# Shaping a minibinder around a lone tryptophan

A tryptophan, the only one in the target sequence, sits in a helix at this binding site, among tyrosines, a leucine and several charged side chains. The target is a DUF3775 domain-containing protein from Pseudomonadota, and its partner is a 93-residue minibinder. All structures and outcomes here come from computer predictions assessed at the interface, with nothing measured experimentally.

Target sequence: MIDLPISPEHVSYVIAMAREIEDMLPNGDADDDESHRGEASDPELVVEHEYNTPYQELRGFLETLSDEELAALTALVWIGRGTYDAEEFQTAFEEAASLEARRAPSYLLSNDLLAEYLSEGLSALGLDVEEV

Starting binder: NPPGENVLSLTVETPDNDLEKVLAEVGKLGEKLGKADKIVITVKVSPDASERELNRIWFAIYDKILEILREKKIPAKKVFDGLDIEVIREGEQ

Modelled complex:
Amino acid sequence: MIDLPISPEHVSYVIAMAREIEDMLPNGDADDDESHRGEASDPELVVEHEYNTPYQELRGFLETLSDEELAALTALVWIGRGTYDAEEFQTAFEEAASLEARRAPSYLLSNDLLAEYLSEGLSALGLDVEEV
Amino acid sequence: NPPGENVLSLTVETPDNDLEKVLAEVGKLGEKLGKADKIVITVKVSPDASERELNRIWFAIYDKILEILREKKIPAKKVFDGLDIEVIREGEQ
Repeated sequence: MIDLPISPEHVSYVIAMAREIEDMLPNGDADDDESHRGEASDPELVVEHEYNTPYQELRGFLETLSDEELAALTALVWIGRGTYDAEEFQTAFEEAASLEARRAPSYLLSNDLLAEYLSEGLSALGLDVEEV
Repeated sequence: NPPGENVLSLTVETPDNDLEKVLAEVGKLGEKLGKADKIVITVKVSPDASERELNRIWFAIYDKILEILREKKIPAKKVFDGLDIEVIREGEQ
């Protein structure tokens, strides 16, 4: 069994937040036709809604993680994408560590299917942490 | 002893932030990625590009190189150890 450098609880949290981001993106843009956007509308509230609170929370969380934790998440994404096989986790992890830690949160968030890739990566390793 | 490092250089100018063009040029490197001691990729983009746009292009190049290395079975660690990607706004040099 692979000893993952990031706790199952942390991976599960990232997956849950990434799914929330995905659920909100189609409804959070300016395409909302609000003809009733009356004078009582608070522009500050609209701006906060547009920033996607789950995105801000996930980015903040990722920025607290260690270099090893970030590299583990990146390796899971690569395995879930099929770039590496499950048997290659250690190699993927070492290659992921070549990405500067300051770039890793933005890199992870740039994956449109982050939750799907992480889930598939865990499954390929024989790990199931989604129900924590 | 080699007279110096074998450096593979690519510069792409894309004032319209054309990511497909950038990735096509990177794709042409192909197996040369495994033969160089260092790889220097410089992409010059719109003067008005945001930091998010610069990062998006940087990450796309990174992923493209990884794809090439895996497809051609080139050991990735050595290549990434010698890889320098810069995405800069036109006019800042």

The binder's third helix supplies most of the starting interface through Trp58, Phe59, Tyr62, Asp63, Leu66 and Arg70, with Tyr62 and Leu66 meeting the target's Trp78. Ala76 joins in from the fourth helix. Each variant makes one substitution in the incumbent, the best design so far, and is compared with it.

## 1. What does histidine do in place of Arg70?

The p.Arg70His variant ranks worse. Arginine lies against a target loop at Thr83 and Tyr84, hydrogen-bonds to the Thr83 backbone and forms a salt bridge with Glu88. Histidine only grazes these residues, probably because it is shorter and mostly uncharged.

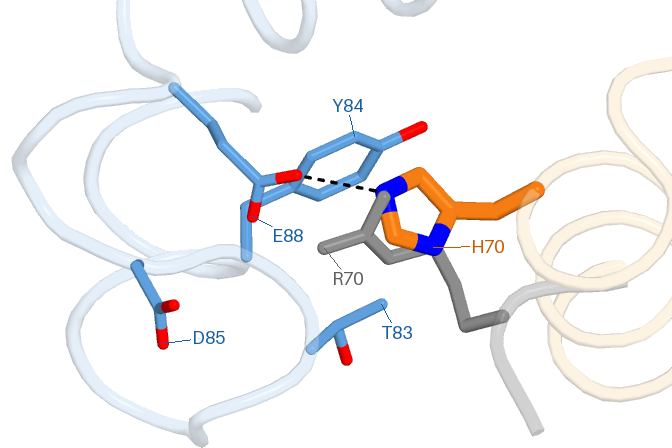
The p.Arg70His substitution, with the old side chain in gray, the new one in orange and target residues Thr83, Tyr84 and Glu88 in blue. These views use one predicted model apiece and draw its polar contacts as dashes; the text goes by what most predictions agree on, which may be fewer bonds.

## 2. How does leucine fare at position 70?

Predicted affinity is lower with p.Arg70Leu. Leucine still meets the target's Tyr84, but a hydrocarbon side chain cannot make arginine's hydrogen bond or salt bridge. The binder shifts, bringing its Phe59 to target Ser110 and its Phe80 to target Ser98, while its Leu66 leaves Thr83 and Tyr84. The new contacts apparently do not repay those lost at the loop.

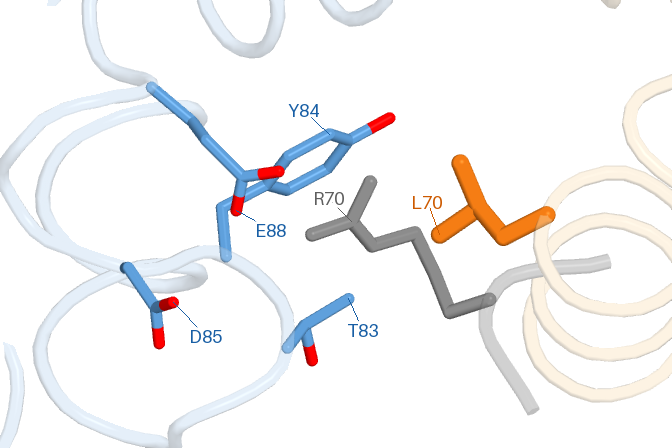
The p.Arg70Leu substitution beside target Thr83, Tyr84 and Glu88.

## 3. What if the charge at position 63 is reversed?

By the model, p.Asp63Lys is far less likely to bind. Aspartate forms a salt bridge with the target's Arg81 and both touches and hydrogen-bonds to Tyr107. With lysine, the binder cannot be placed reliably. A positive charge facing Arg81 would plausibly turn attraction into repulsion.

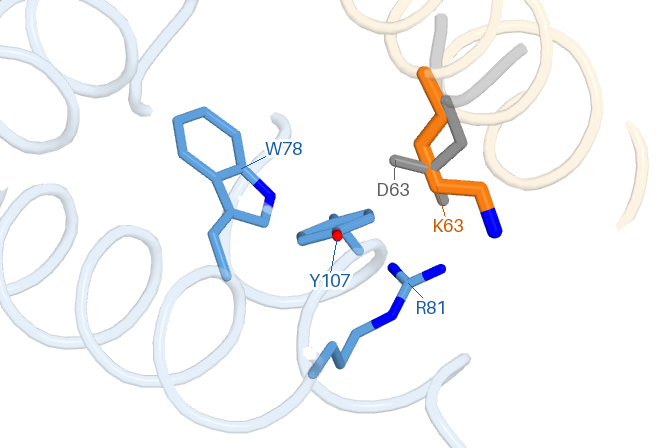
The p.Asp63Lys substitution near target Trp78, Arg81 and Tyr107.

## 4. How does an aromatic ring compare with Leu66?

The p.Leu66Tyr variant ranks far worse. Leucine nestles among the target's Trp78, Thr83 and Tyr84. Tyrosine hydrogen-bonds to Tyr84 and reaches Arg102, but gives up Trp78 and Thr83.

As the binder moves, its Trp58 loses target Leu99 and its Tyr62 loses Trp78, although its Phe59 and Phe80 pick up Ser110 and Leu99, respectively. The ring seems too bulky for leucine's niche.

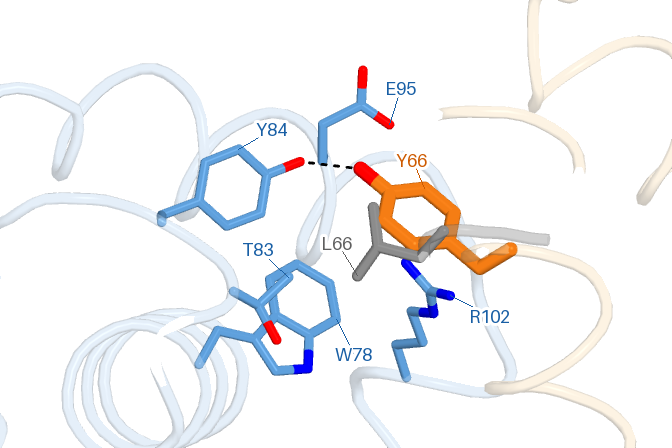
The p.Leu66Tyr substitution among target Trp78, Thr83, Tyr84 and Arg102.

## 5. What happens when Tyr62 becomes leucine?

Predicted affinity is essentially unchanged with p.Tyr62Leu, so the incumbent stays. Tyrosine spans the target's Trp78, Leu99 and Tyr107, while leucine misses Trp78. In the shifted complex, binder Trp58 loses target Leu99, but binder Phe80 gains it. The binder's Phe59 also reaches Ser110, and its Ala76 backbone hydrogen-bonds to Glu95. These gains and losses may roughly cancel.

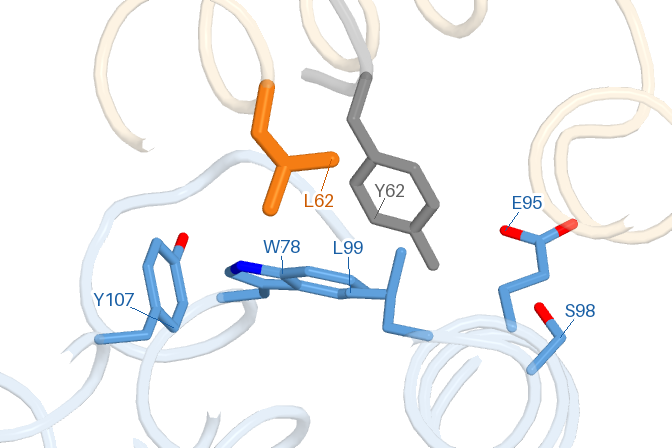
The p.Tyr62Leu substitution with target Trp78, Leu99 and Tyr107.

## 6. How does histidine compare with Trp58?

The p.Trp58His variant is predicted to bind worse. Tryptophan's broad indole rests on the target's Leu99 and Arg103. The smaller, more polar histidine retains only Arg103, and binder Tyr62 also loses target Trp78. Reduced hydrophobic coverage is a likely cause.

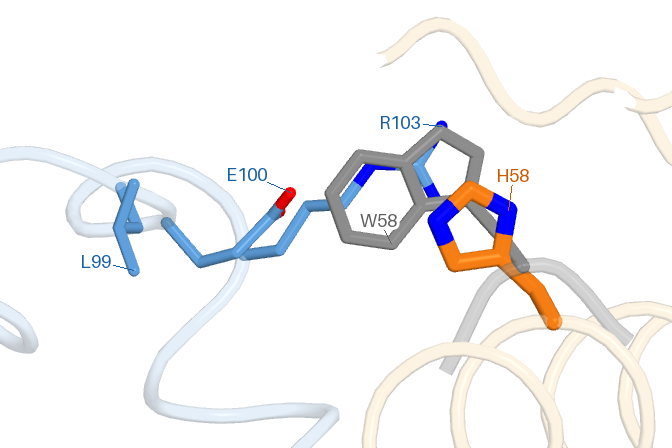
The p.Trp58His substitution next to target Leu99 and Arg103.

## 7. What follows from glycine at position 70?

With p.Arg70Gly, the design ranks far worse, and no dependable bound arrangement emerges. Glycine has no side chain to replace arginine's contacts with the target's Thr83, Tyr84 and Glu88. Its flexibility may also loosen the binder's helix, which could explain why it costs more than histidine or leucine.

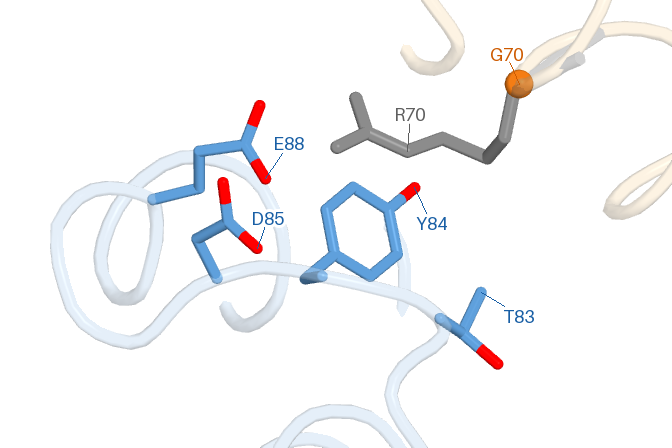
The p.Arg70Gly substitution facing target Thr83, Tyr84 and Glu88.

## 8. What does methionine bring to position 66?

The p.Leu66Met substitution lowers predicted affinity. Methionine keeps leucine's contacts with the target's Trp78 and Tyr84 but misses Thr83. Both side chains are hydrophobic and similar in size, which suggests that leucine's branched shape matters.

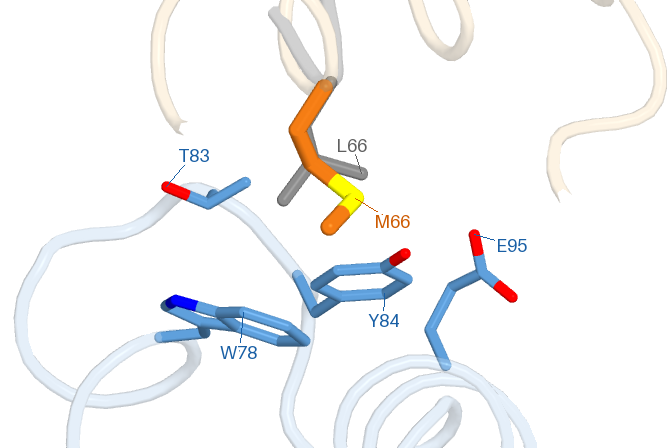
The p.Leu66Met substitution among target Trp78, Thr83 and Tyr84.

## 9. How does position 66 respond to a charge?

The model finds p.Leu66Lys far less likely to bind and offers no trustworthy placement for it. Leucine presents a nonpolar surface to the target's Trp78, Thr83 and Tyr84. Tucking lysine there would probably strip water from its charged tip without enough compensation.

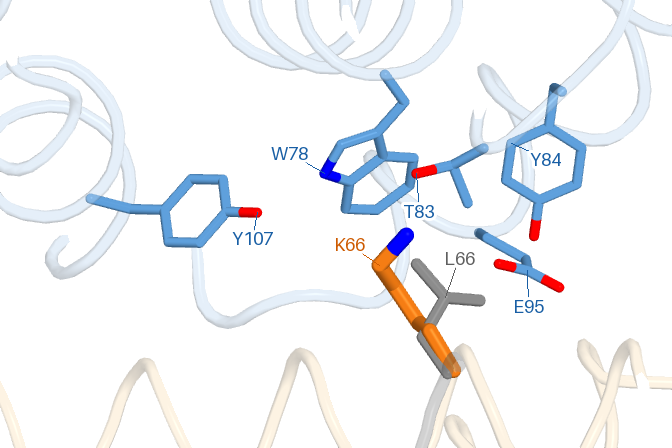
The p.Leu66Lys substitution with target Trp78, Thr83 and Tyr84.

## 10. What about phenylalanine at position 58?

The p.Trp58Phe substitution is predicted to destabilize the complex. Like histidine, phenylalanine keeps the target's Arg103 and loses Leu99. Since polar and nonpolar single rings both fall short, tryptophan's reach looks like the useful property.

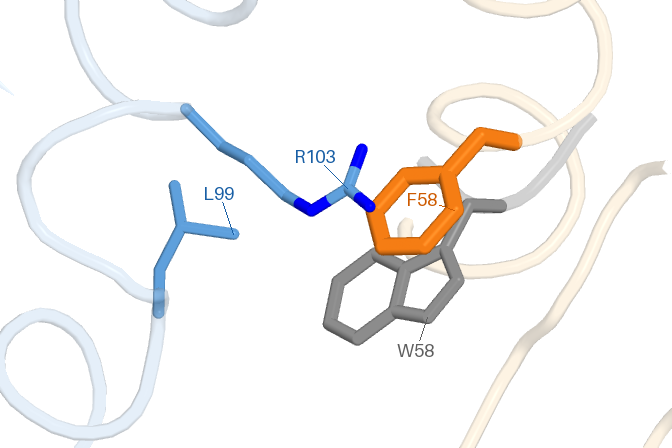
The p.Trp58Phe substitution beside target Leu99 and Arg103.

## 11. What happens when Phe80 becomes leucine?

The p.Phe80Leu variant ranks better and becomes the incumbent. Position 80 lies in the binder's fourth helix, where either side chain only brushes the target's Glu95 and Ser98. The new interaction appears next door, as binder Asp81 hydrogen-bonds to Ser98. The benefit may therefore be indirect, with the smaller leucine letting this helix settle against the target.

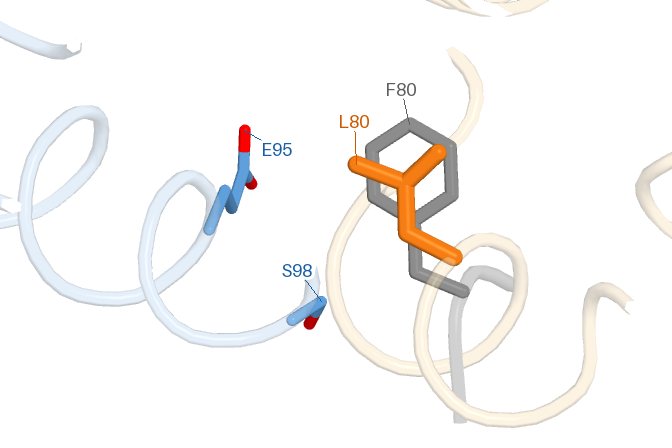
The p.Phe80Leu substitution near target Glu95 and Ser98.

## 12. How does a polar side chain fare at position 80?

Predicted affinity is far lower with p.Leu80Gln. Where leucine hardly meets the target, glutamine hydrogen-bonds to the Ser98 backbone and leans on Leu99. The binder shifts, however: its Phe59 gains target Ser110, but its Trp58 loses Leu99 and its Leu66 loses Thr83 and Tyr84. A new bond at the edge seems to come at the expense of central packing.

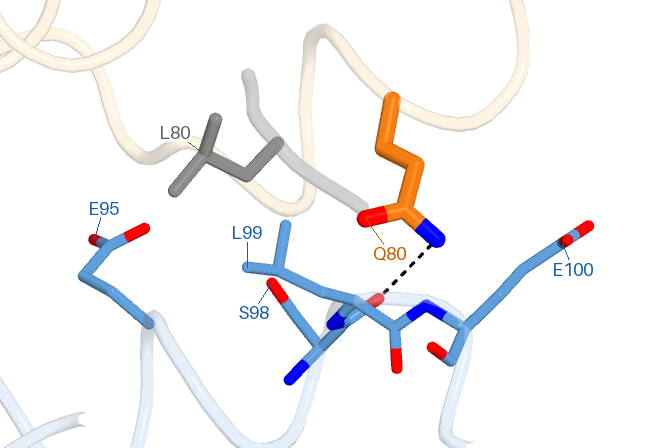
The p.Leu80Gln substitution with target Glu95, Ser98 and Leu99.

## 13. What does proline do in place of Ala76?

The p.Ala76Pro variant ranks far worse. Both residues touch the target's Glu95, so the local contact does not explain the drop. Farther away, binder Tyr62 loses target Tyr107 and binder Arg70 no longer rests against Thr83, while binder Phe59 gains contact with Arg103. Proline's rigid backbone may alter how the fourth helix sits beside the third.

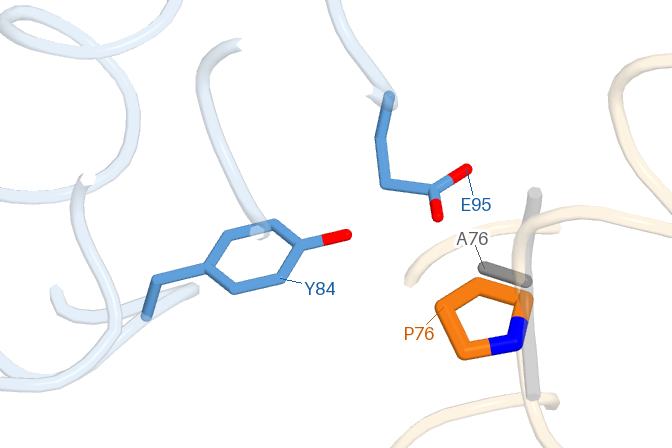
The p.Ala76Pro substitution next to target Tyr84 and Glu95.

## 14. What if Phe59 is shortened to alanine?

The p.Phe59Ala variant is predicted to bind far better and becomes the incumbent, carrying Leu80 with it. Phenylalanine lies against the target's Ser106 and Tyr107, whereas alanine touches only Tyr107.

The binder repositions, so that its Asn55 takes over the Ser106 contact and its Lys77 hydrogen-bonds to target Ser98, although its Arg70 gives up packing against Thr83. The ring may have been propping the proteins apart, and alanine also suits a helix well. A side chain can touch the target and still obstruct a better fit.

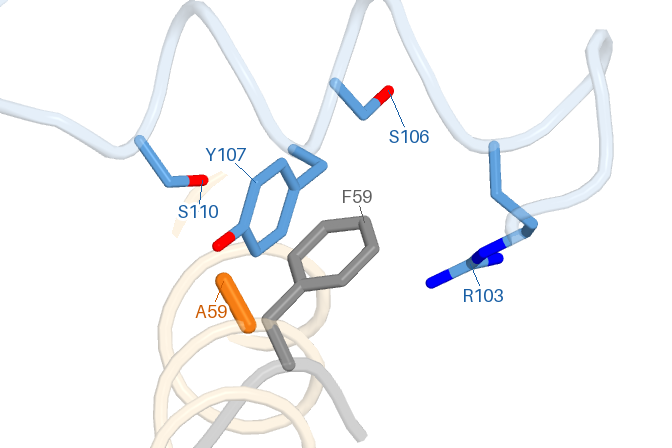
The p.Phe59Ala substitution facing target Arg103, Ser106, Tyr107 and Ser110.

## 15. How does phenylalanine compare with Asn55?

The design ranks far worse with p.Asn55Phe. Asparagine, in the binder's third helix, touches the target's Ser106. Phenylalanine keeps that contact and adds Tyr107, so the contacts alone do not account for the result. One possibility is that it crowds the region just cleared at position 59.

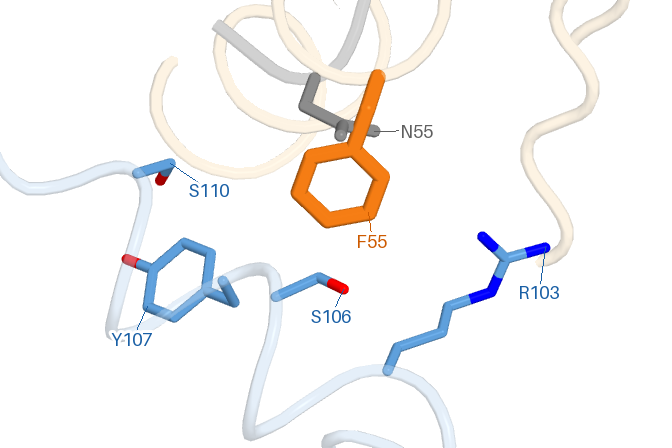
The p.Asn55Phe substitution beside target Ser106 and Tyr107.

## 16. What follows from proline at position 63?

Binding is far less likely with p.Asp63Pro, according to the model, which finds no convincing way to seat the binder. Proline cannot reproduce aspartate's salt bridge to the target's Arg81 or its hydrogen bond to Tyr107. It may also kink the main binding helix, and this variant cannot separate the two effects.

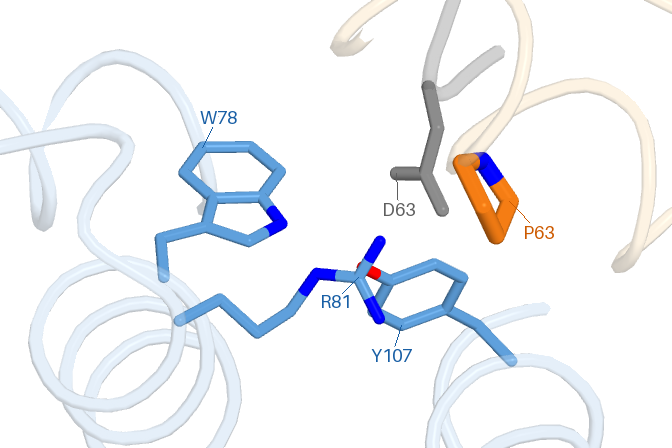
The p.Asp63Pro substitution near target Trp78, Arg81 and Tyr107.

## 17. How does Phe80 fare alongside Ala59?

The reversal p.Leu80Phe gives far lower predicted affinity, so leucine stays. Leucine skims the target's Glu95 and Ser98, while phenylalanine skims only Ser98, and binder Lys77 loses its hydrogen bond to that serine. With either Phe59 or Ala59, then, Leu80 ranks better, apparently by helping a neighbor reach Ser98.

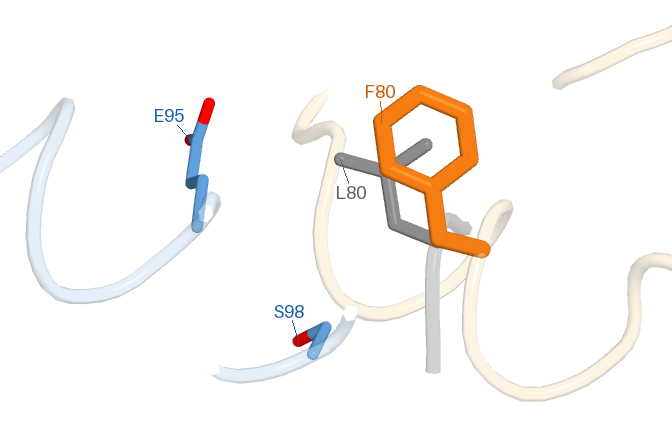
The p.Leu80Phe substitution with target Glu95 and Ser98.

## The resulting design

The best design combines p.Phe80Leu and p.Phe59Ala. It ranks far better than the start, and its interface is predicted with confidence. Contacts run from binder Arg52, against target Tyr55, along the third helix and into the fourth.

Final binder: NPPGENVLSLTVETPDNDLEKVLAEVGKLGEKLGKADKIVITVKVSPDASERELNRIWAAIYDKILEILREKKIPAKKVLDGLDIEVIREGEQ

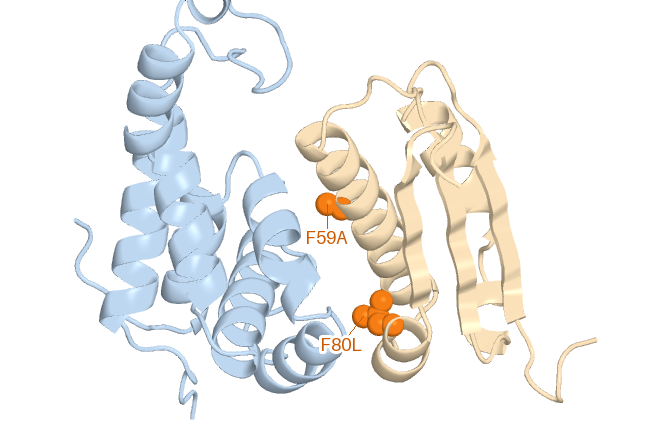
The whole final complex, with the target in pale blue, the binder in pale orange and the side chains that differ from the start as orange spheres.

## What this target wants from a binder

The predictions favor a helix with a well-fitted hydrophobic face: a branched leucine at 66 against the target's Trp78, Thr83 and Tyr84, and a broad tryptophan at 58 across Leu99 and Arg103. Binder position 62 is more forgiving, accepting tyrosine or leucine about equally.

They also favor complementary charges, with binder Asp63 paired to target Arg81, and binder Arg70 reaching both Glu88 and the Thr83 backbone. Less bulk is preferred at binder positions 59 and 80, where alanine and leucine appear to let the binder's Asn55 meet target Ser106 and its Lys77 and Asp81 hydrogen-bond to target Ser98.

In the binder, the predictions argue against phenylalanine at 55, 59 or 80, smaller rings at 58, lysine at 63 or 66, tyrosine or methionine at 66, proline at 63 or 76, and shorter, uncharged residues at 70. They also disfavor glutamine at 80, whose new hydrogen bond comes with lost packing elsewhere. An added contact is best judged by what happens to the whole interface.